Reading the interface between a minibinder and a TIGR02453 family protein

The surface this binder covers is a broad patch of loops and strands on a bacterial TIGR02453 family protein, where aromatic rings lie among charged side chains. The binder has 79 residues and three helices, with a long loop between the second and third. All structures and outcomes here are computed predictions, plausible but unconfirmed by measurement.

Target sequence: MAARYFTPALFEFLHDLSENNDRAWFKANQERYESVVRQPALAFIEDIGGPLYKVSRHLVADPRKVGGSLFRVQRDTRFTRDKTPYKTHVGIHFRHVATREDVHAPGFYLHLEPRNSHAWLGLWHPPADRADAVRRAIADDPAAWRRAAYGKRFADAYGAPTGDSLTRPPRGFDPAHPLIEDLKRIDFGAGVRLTQAEVTSAHFLDAYLDTVRAGVPLMRFLCRALDLAF

Starting binder: MLSEEEEYYENALYALEQSFEYIKKDGDLSLEKFIKRFASYLDGSEDPPFDKLSPDDIDVEKFLKVLREDYPEFLKFLK

Folding the sequences together gives this model.
């Protein structure tokens, strides 16, 4: 499907916001935010819904302005010394329908930021019991994990799994297990960098869907580990 | 639907609980490690990508206030 959602104006706005990150400037530029950031993101989310449903009927693309697949632009600064009020990136998260309110559940994430755009999928910073469920699934079927996370289709698109790990083997698992470095993970997912040219292309929705499709084996493994249909 | 302030508070409690679980599993109960993990989990509740919030940007007084109020037992282990 050839349609242009994101333009260089999105990246120009995010740059300008990073240089003028205060409430007065944002209010004065709110129509620009709506036209080059929010409305294009909501249109992308709306249009990817059908194709995403074909990947899995359990994936949600929710184009609501609030509480949908598009993350809010405001930063939570209550625990930080830096009080700049706005994010200088755009986040979009397509989650499983059973866990649509949970950012720590399996999902496909799209991140738009000057010089730092990327797609990511998986389980990010999950609660400890959810991480243990994935570890159990890896230990119970190492071959399935190897196919899902290190198979050729996945590796060609994402490389290897990324994220944070424990520095010590988790309790309840064999420290000599051949997949011990995977069992030590606390995040179970992977990402791929995106250039501004890719993001602003008339073919970006189709290119992103290809990235999503390449991630399906990993997503299917994670959903099964968590008793979620895919 | 939670207000924005209630949602942010719940995110902070999640970050605190999960970061403590991490340092327990990893066997290093230092304040430094706790704050580092808190920053990471707090950032992860805003958006999934995991490298934006520096531990140095955490307001330690507010962090300790939450510990004293909601998890005073964790303070016993900090150095």
């Amino acid at each position: 499907m050839a349609a242009r959602y994101f333009t260089p104006a999105l990246f120009e706005f995010l740059h300008d916001l990073s240089e003028n990150n205060d409430r007065a400037w944002f209010k004065a530029n709110q129509e620009r935010y709506e036209s080059v950031v929010r409305q294009p993101a909501l249109a992308f989310i709306e249009d990817i819904g059908g194709p995403l449903y074909k990947v899995s009927r359990h994936l949600v693309a929710d184009p609501r302005k609030v509480g949908g697949s598009l993350f809010r632009v405001q930063r939570d600064t209550r625990f930080t010394r830096d009080k700049t009020p706005y994010k200088t990136h755009v986040g979009i998260h397509f989650r499983h329908v059973a866990t649509r309110e949970d950012v720590h559940a399996p999902g496909f994430y799209l991140h738009l930021e000057p010089r730092n755009s990327h797609a990511w999928l998986g389980l990010w910073h999950p609660p400890a019991d959810r991480a243990d469920a994935v570890r159990r699934a890896i230990a119970d079927d190492p071959a399935a994990w190897r196919r899902a996370a290190y198979g050729k289709r996945f590796a060609d698109a994402y490389g290897a799994p990324t994220g944070d790990s424990l520095t010590r083997p988790p309790r309840g698992f064999d420290p000599a297990h051949p997949l011990i470095e995977d069992l030590k993970r606390i995040d179970f997912g992977a990402g791929v960098r995106l250039t501004q040219a890719e993001v602003t292309s008339a073919h970006f929705l189709d290119a992103y869907l290809d990235t999503v499709r390449a991630g399906v084996p990993l997503m299917r493994f994670l959903c099964r580990a968590l008793d979620l249909a895919f | 639907m939670l207000s924005e302030e209630e949602e942010y508070y719940e995110n902070a409690l999640y970050a605190l609980e999960q970061s403590f679980e991490y340092i327990k599993k990893d066997g290093d109960l230092s304040l430094e490690k706790f704050i580092k993990r808190f920053a990471s989990y707090l950032d992860g509740s805003e958006d999934p990508p995991f490298d934006k919030l520096s531990p140095d940007d955490i307001d330690v007084e507010k962090f300790l206030k939450v510990l004293r109020e909601d998890y005073p037992e964790f303070l016993k282990f900090l150095k």

Each design is made from, and compared with, the reference: the best binder so far, initially the starting one. Target residues are always labelled as such, and the rest belong to the binder.

Q: True or false: D59E/V60Y weakens predicted binding to the target.

A: True, and greatly: the model cannot place this design reliably. Loop residue D59 forms a backbone-to-backbone hydrogen bond with target F79, while V60 in helix 3 has no lasting contact. A longer acid or a bulky neighbor might disturb that backbone pairing, but the two effects cannot be separated.

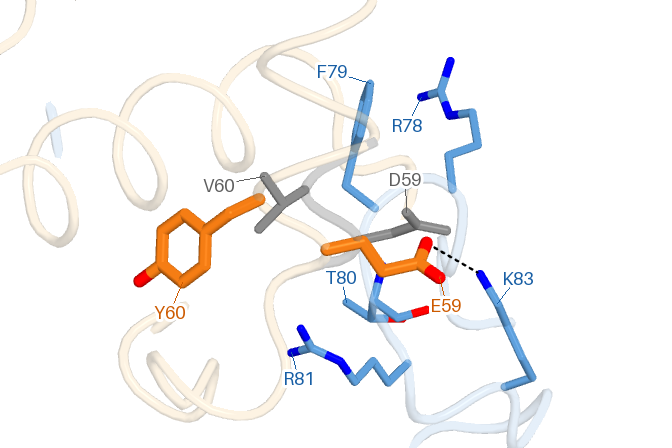
D59E/V60Y near target F79, T80 and R81, with old side chains in gray, new ones in orange and target residues in blue. Only one of the repeated predictions is pictured each time, with dashes for its possible hydrogen bonds; the text goes by what most predictions agree on, which may be fewer bonds.

Q: Does D26E/G44F/K62A improve modelled complementarity with the target?

A: No, predicted binding worsens. D26 in helix 1 hydrogen-bonds to target T167 and the backbone of target R168; the longer glutamate loses these bonds and only grazes target L166. In the loop, F44 settles against target H125, while A62 in helix 3 gives up the lysine's hold on target R78 and F79. The lost bonds at 26 are a plausible cause.

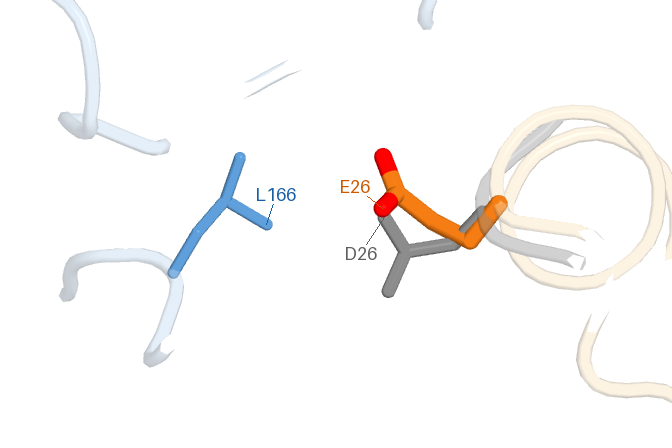
D26E beside target L166.

Q: Is the Y8D/K52R/K62A variant expected to hold the target more tightly?

A: Seemingly yes, and it becomes the reference. In helix 1, Y8 lies against target D76 and R78; D8 forms a salt bridge with target R72, despite the like charge of target D76 nearby, while E7 loses its own bridge to that arginine. Loop residue R52 keeps the lysine's salt bridge to target E113 and adds a hydrogen bond to target H89. A62 again sheds contacts, so the new polar pairings probably explain the gain.

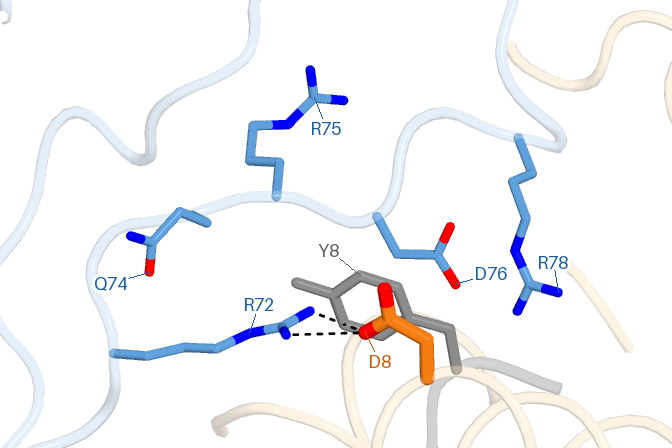
Y8D among target R72, D76 and R78.

Q: In your opinion, does E4W/D59Y push predicted affinity up or down?

A: Down, sharply, with no dependable bound arrangement. E4 in helix 1 only brushes target R72 and Q74, whereas D59 pairs with the backbone of target F79 and rests against target R81. Both replacements put large rings in place of acids beside arginines, possibly costing both room and charge attraction.

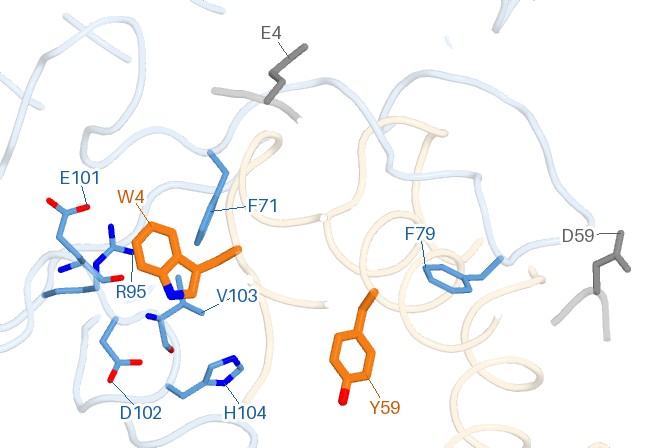
E4W/D59Y, shown with target F71, F79 and H104.

Q: How does the K25L/Y41W variant bind in the model, compared with the reference?

A: It is predicted to bind more tightly, and both replacements are carried forward. Y41 in helix 2 rests against target H125; the broader tryptophan keeps that contact and reaches target I186, plausibly burying more nonpolar surface. Position 25 in helix 1 touches the target only lightly as either lysine or leucine. Nearby, Y22 gains a hydrogen bond to the backbone of target P126.

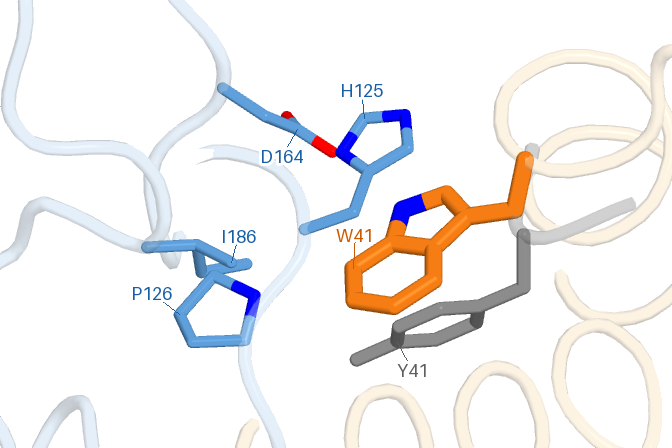
Y41W with target H125, P126 and I186.

Q: Could you help me check whether L25E/E46S is a better predicted binder than the reference?

A: No, they are on par in the model, and the reference stays. E25 gains contact with target L166 and a hydrogen bond to the backbone of target R171. In the loop, S46 loses the glutamate's contact with target F71 and its salt bridge to target K87. Gain and loss may cancel.

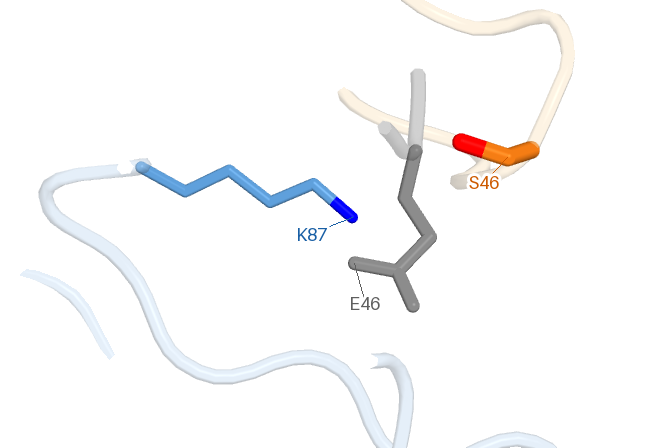
E46S beside target K87.

Q: True or false: D26L/P48Q/D57N makes the binder a weaker predicted binder.

A: True, by a wide margin, and no trustworthy complex emerges. Leucine cannot supply the side-chain hydrogen bonds that D26 makes around target T167. In the loop, P48 sits lightly by target Y109, H118 and W124, and D57 pairs backbones with target R81. Losing proline's rigidity might also matter, but no single replacement can be blamed.

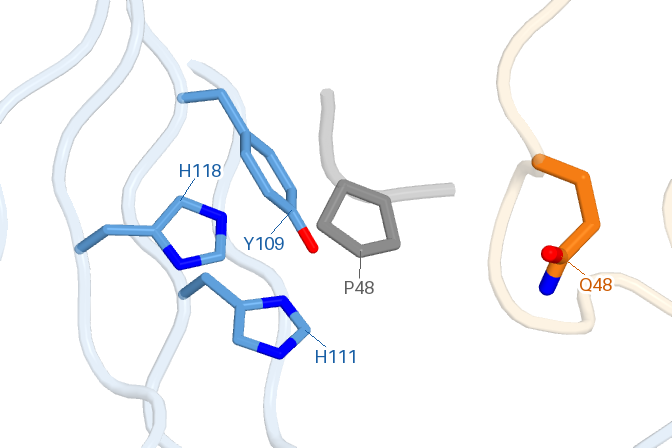
P48Q near target Y109, H111 and H118.

Q: Does Y22N/L42I improve the modelled fit at the interface?

A: No, predicted binding is far worse, and the binder's position becomes uncertain. Y22 in helix 1 lies against target A128 and I186 and hydrogen-bonds to the backbone of target P126 and A128. Asparagine is probably too short to do both jobs. L42 in helix 2 contacts target F79, and isoleucine's different branching may fit there less well.

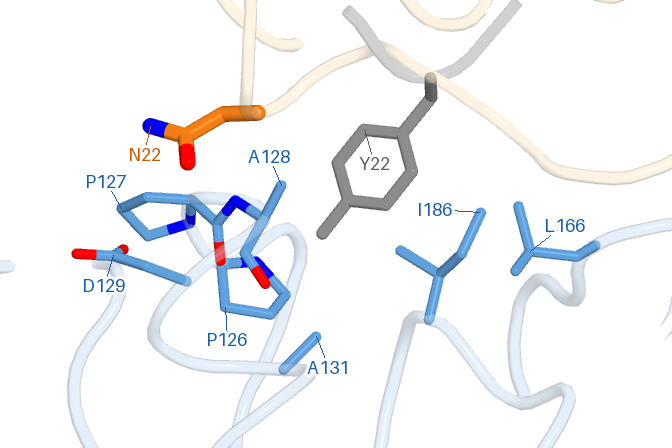
Y22N with target P126, A128 and I186.

Q: Does the Y22V/L25Y variant grip the target more tightly in the model?

A: Seemingly not; its predicted grip loosens. V22 still contacts target I186 but loses the tyrosine's hydrogen bonds. Y25 spreads over target L166, P170 and R171 and bonds to the backbone of the last. These additions apparently do not repay the loss at 22.

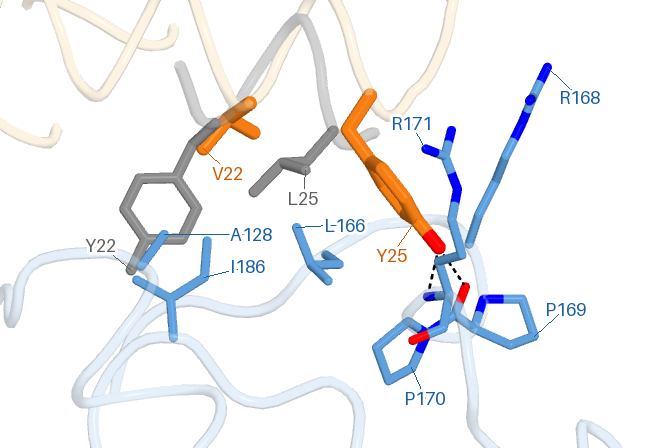
Y22V/L25Y among target A128, L166, R171 and I186.

Q: I'd welcome your view: does D26E/W41H raise or lower computed affinity?

A: It lowers it. E26 keeps hydrogen bonds to target T167 this time, but loses those to target R168. H41 still meets target H125 but falls short of target I186. Both losses fit the idea that 26 suits a short acid and 41 a large ring, although neither is tested alone.

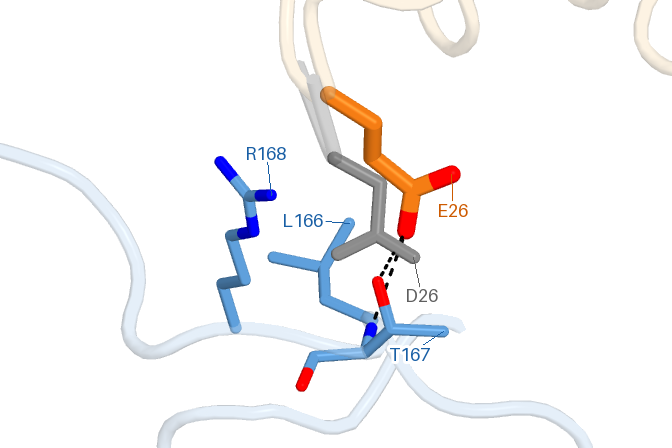
D26E beside target L166, T167 and R168.

Q: Describe the predicted binding of E46G/F63Y relative to the reference.

A: It binds more weakly in the model. Glycine gives up the salt bridge from E46 to target K87 and only skims target F71, while Y63 in helix 3 sits closer against target F79. R52 also switches from target E113 to target D164. The design carrying S46 loses the same bridge to target K87 without a net cost, so glycine's flexibility or the new tyrosine may contribute here.

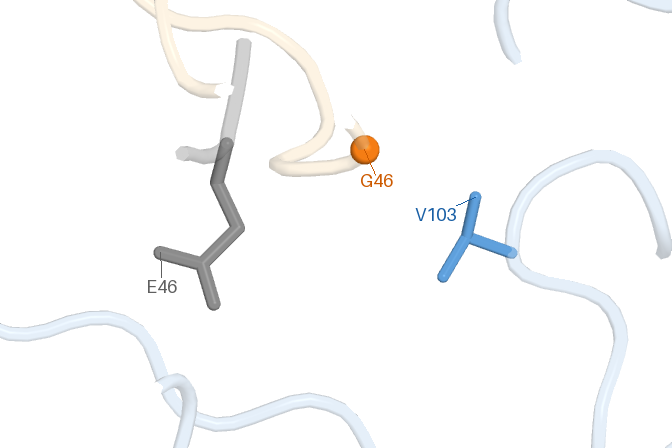
E46G with target V103.

Q: My supervisor asks whether L42Q/S45I/I58R is a better predicted binder than the reference. Is it?

A: No, it is predicted to be poorer. Loop residue I45 gains contacts with target F71, H93 and W124, but Q42 puts a polar amide against the ring of target F79, and R58 brings positive charge near target R81. The salt bridge from R52 to target E113 also disappears. These drawbacks may outweigh the added packing.

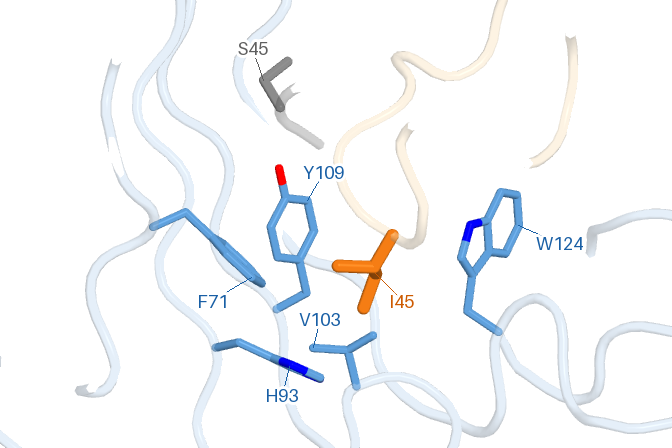
S45I among target F71, H93 and W124.

Q: True or false: D47N/P49M weakens the binder's predicted hold on the target.

A: False, it is predicted to bind more strongly and becomes the reference. P49 contacts target W120; the longer, flexible methionine extends across target H118, W120 and G191. D47 has no stable partner by now, and N47 only brushes target H111 and W124. The backbones of G44 and E46 gain hydrogen bonds to target W124 and H111 respectively, suggesting that the two replacements together seat the loop better.

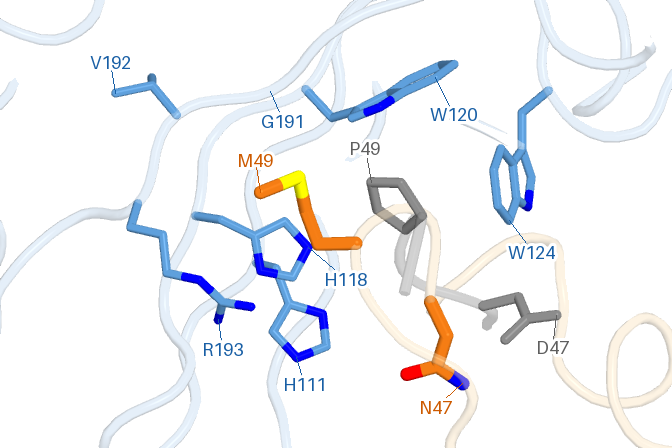
D47N/P49M with target H111, H118, W120 and W124.

Q: Does Y14E/L25F improve computed complementarity with the target?

A: No, predicted binding falls steeply, leaving no convincing placement. Y14 in helix 1 rests against target H104 and P127 and hydrogen-bonds to the backbone of target H125. Glutamate replaces that ring with a shorter, charged group. Since position 25 makes only light contact and has accepted varied side chains, the loss of Y14 is the likelier cause.

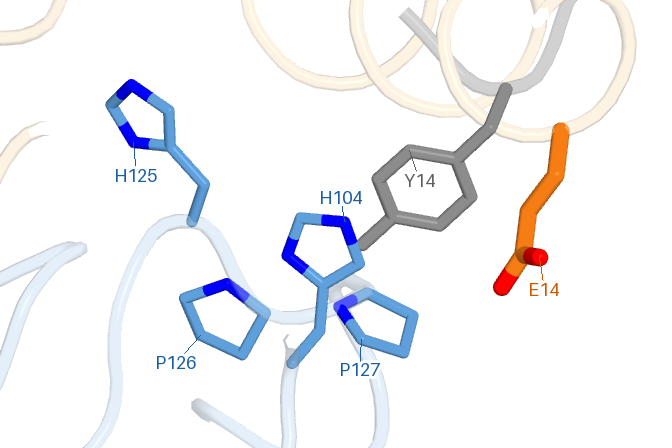
Y14E beside target H104, H125 and P127.

Q: Is the Y22S/D59S/F63M variant expected to hold on more tightly?

A: Seemingly not; its modelled grip is far looser, with no reliable docking. Serine lacks the reach of Y22 toward target P126, A128 and I186. S59 cannot reproduce the salt bridge that D59 now makes with target K83, while F63 has only faint contact with target F79 to lose. Positions 22 and 59 are both suspects, given the earlier designs.

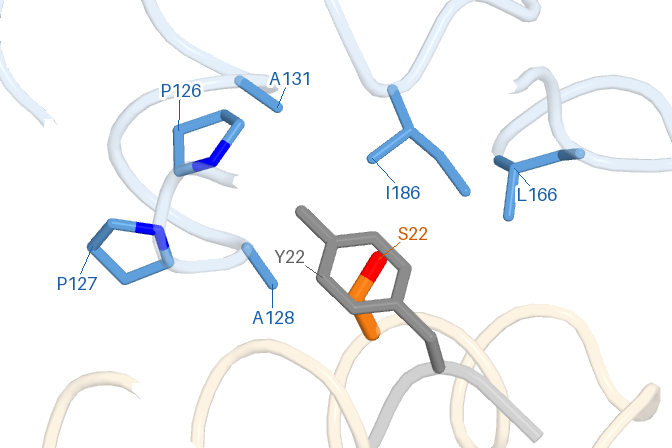
Y22S with target P126, A128 and I186.

Q: Which way do you think Y9R/P48A moves predicted affinity?

A: Down, and the binder shifts on the target. Y9 in helix 1 lies against target R78 and F79, whereas R9 hardly meets the like-charged target R78. P48 now nestles against target Y109, W120 and W124, contacts that alanine weakens or loses. Both rings probably help to position the binder.

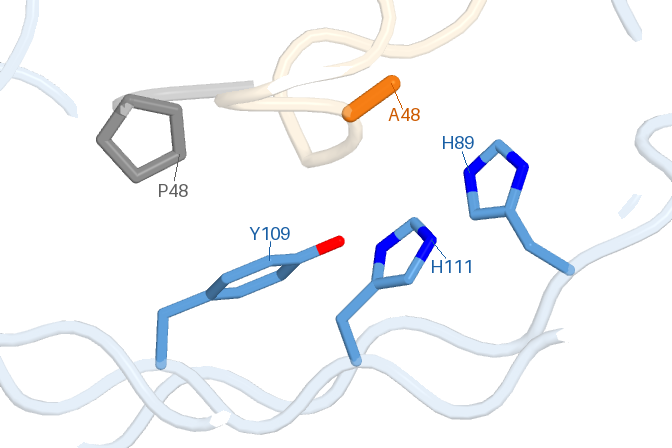
P48A near target H89, Y109 and H111.

The best design overall carries Y8D/K25L/Y41W/D47N/P49M/K52R/K62A. It is predicted to bind far better than the starting binder, and its interface is modelled with confidence.

Final binder: MLSEEEEDYENALYALEQSFEYIKLDGDLSLEKFIKRFASWLDGSENPMFDRLSPDDIDVEAFLKVLREDYPEFLKFLK

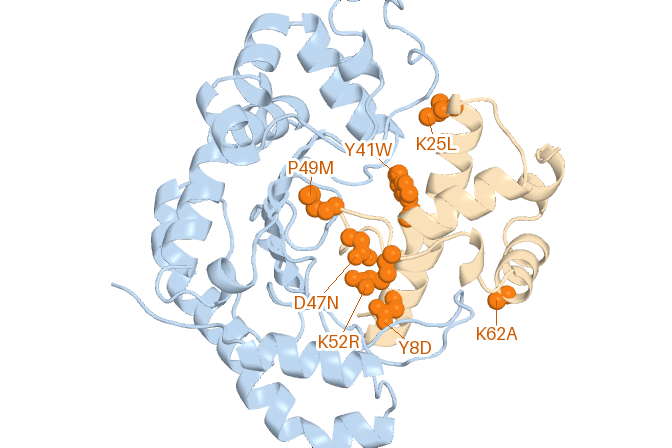
The whole final complex, with the target in pale blue, the binder in pale orange and side chains that differ from the start as orange spheres.

Because every design combines replacements, preferences at single positions remain inferences. The predictions favor tyrosines at 14 and 22, which combine packing with hydrogen bonds to the target backbone from H125 to A128, and a short aspartate at 26 for target T167 and R168. They favor tryptophan at 41, spanning target H125 and I186, and proline at 48 and methionine at 49 against the aromatic patch around target W120.

Around target F79, the predictions favor keeping Y9, F38 and L42 as nonpolar partners, with D59 pairing along the backbone. Charges do best opposite their complements: D8 with target R72, E46 with target K87, R52 with target E113 and D59 with target K83. Position 25 appears more permissive, and the lysine at 62 dispensable. The predictions argue against shrinking the key rings, replacing the aspartates at 26 and 59, placing positive charge beside target arginines, and buying new contacts at the expense of established ones.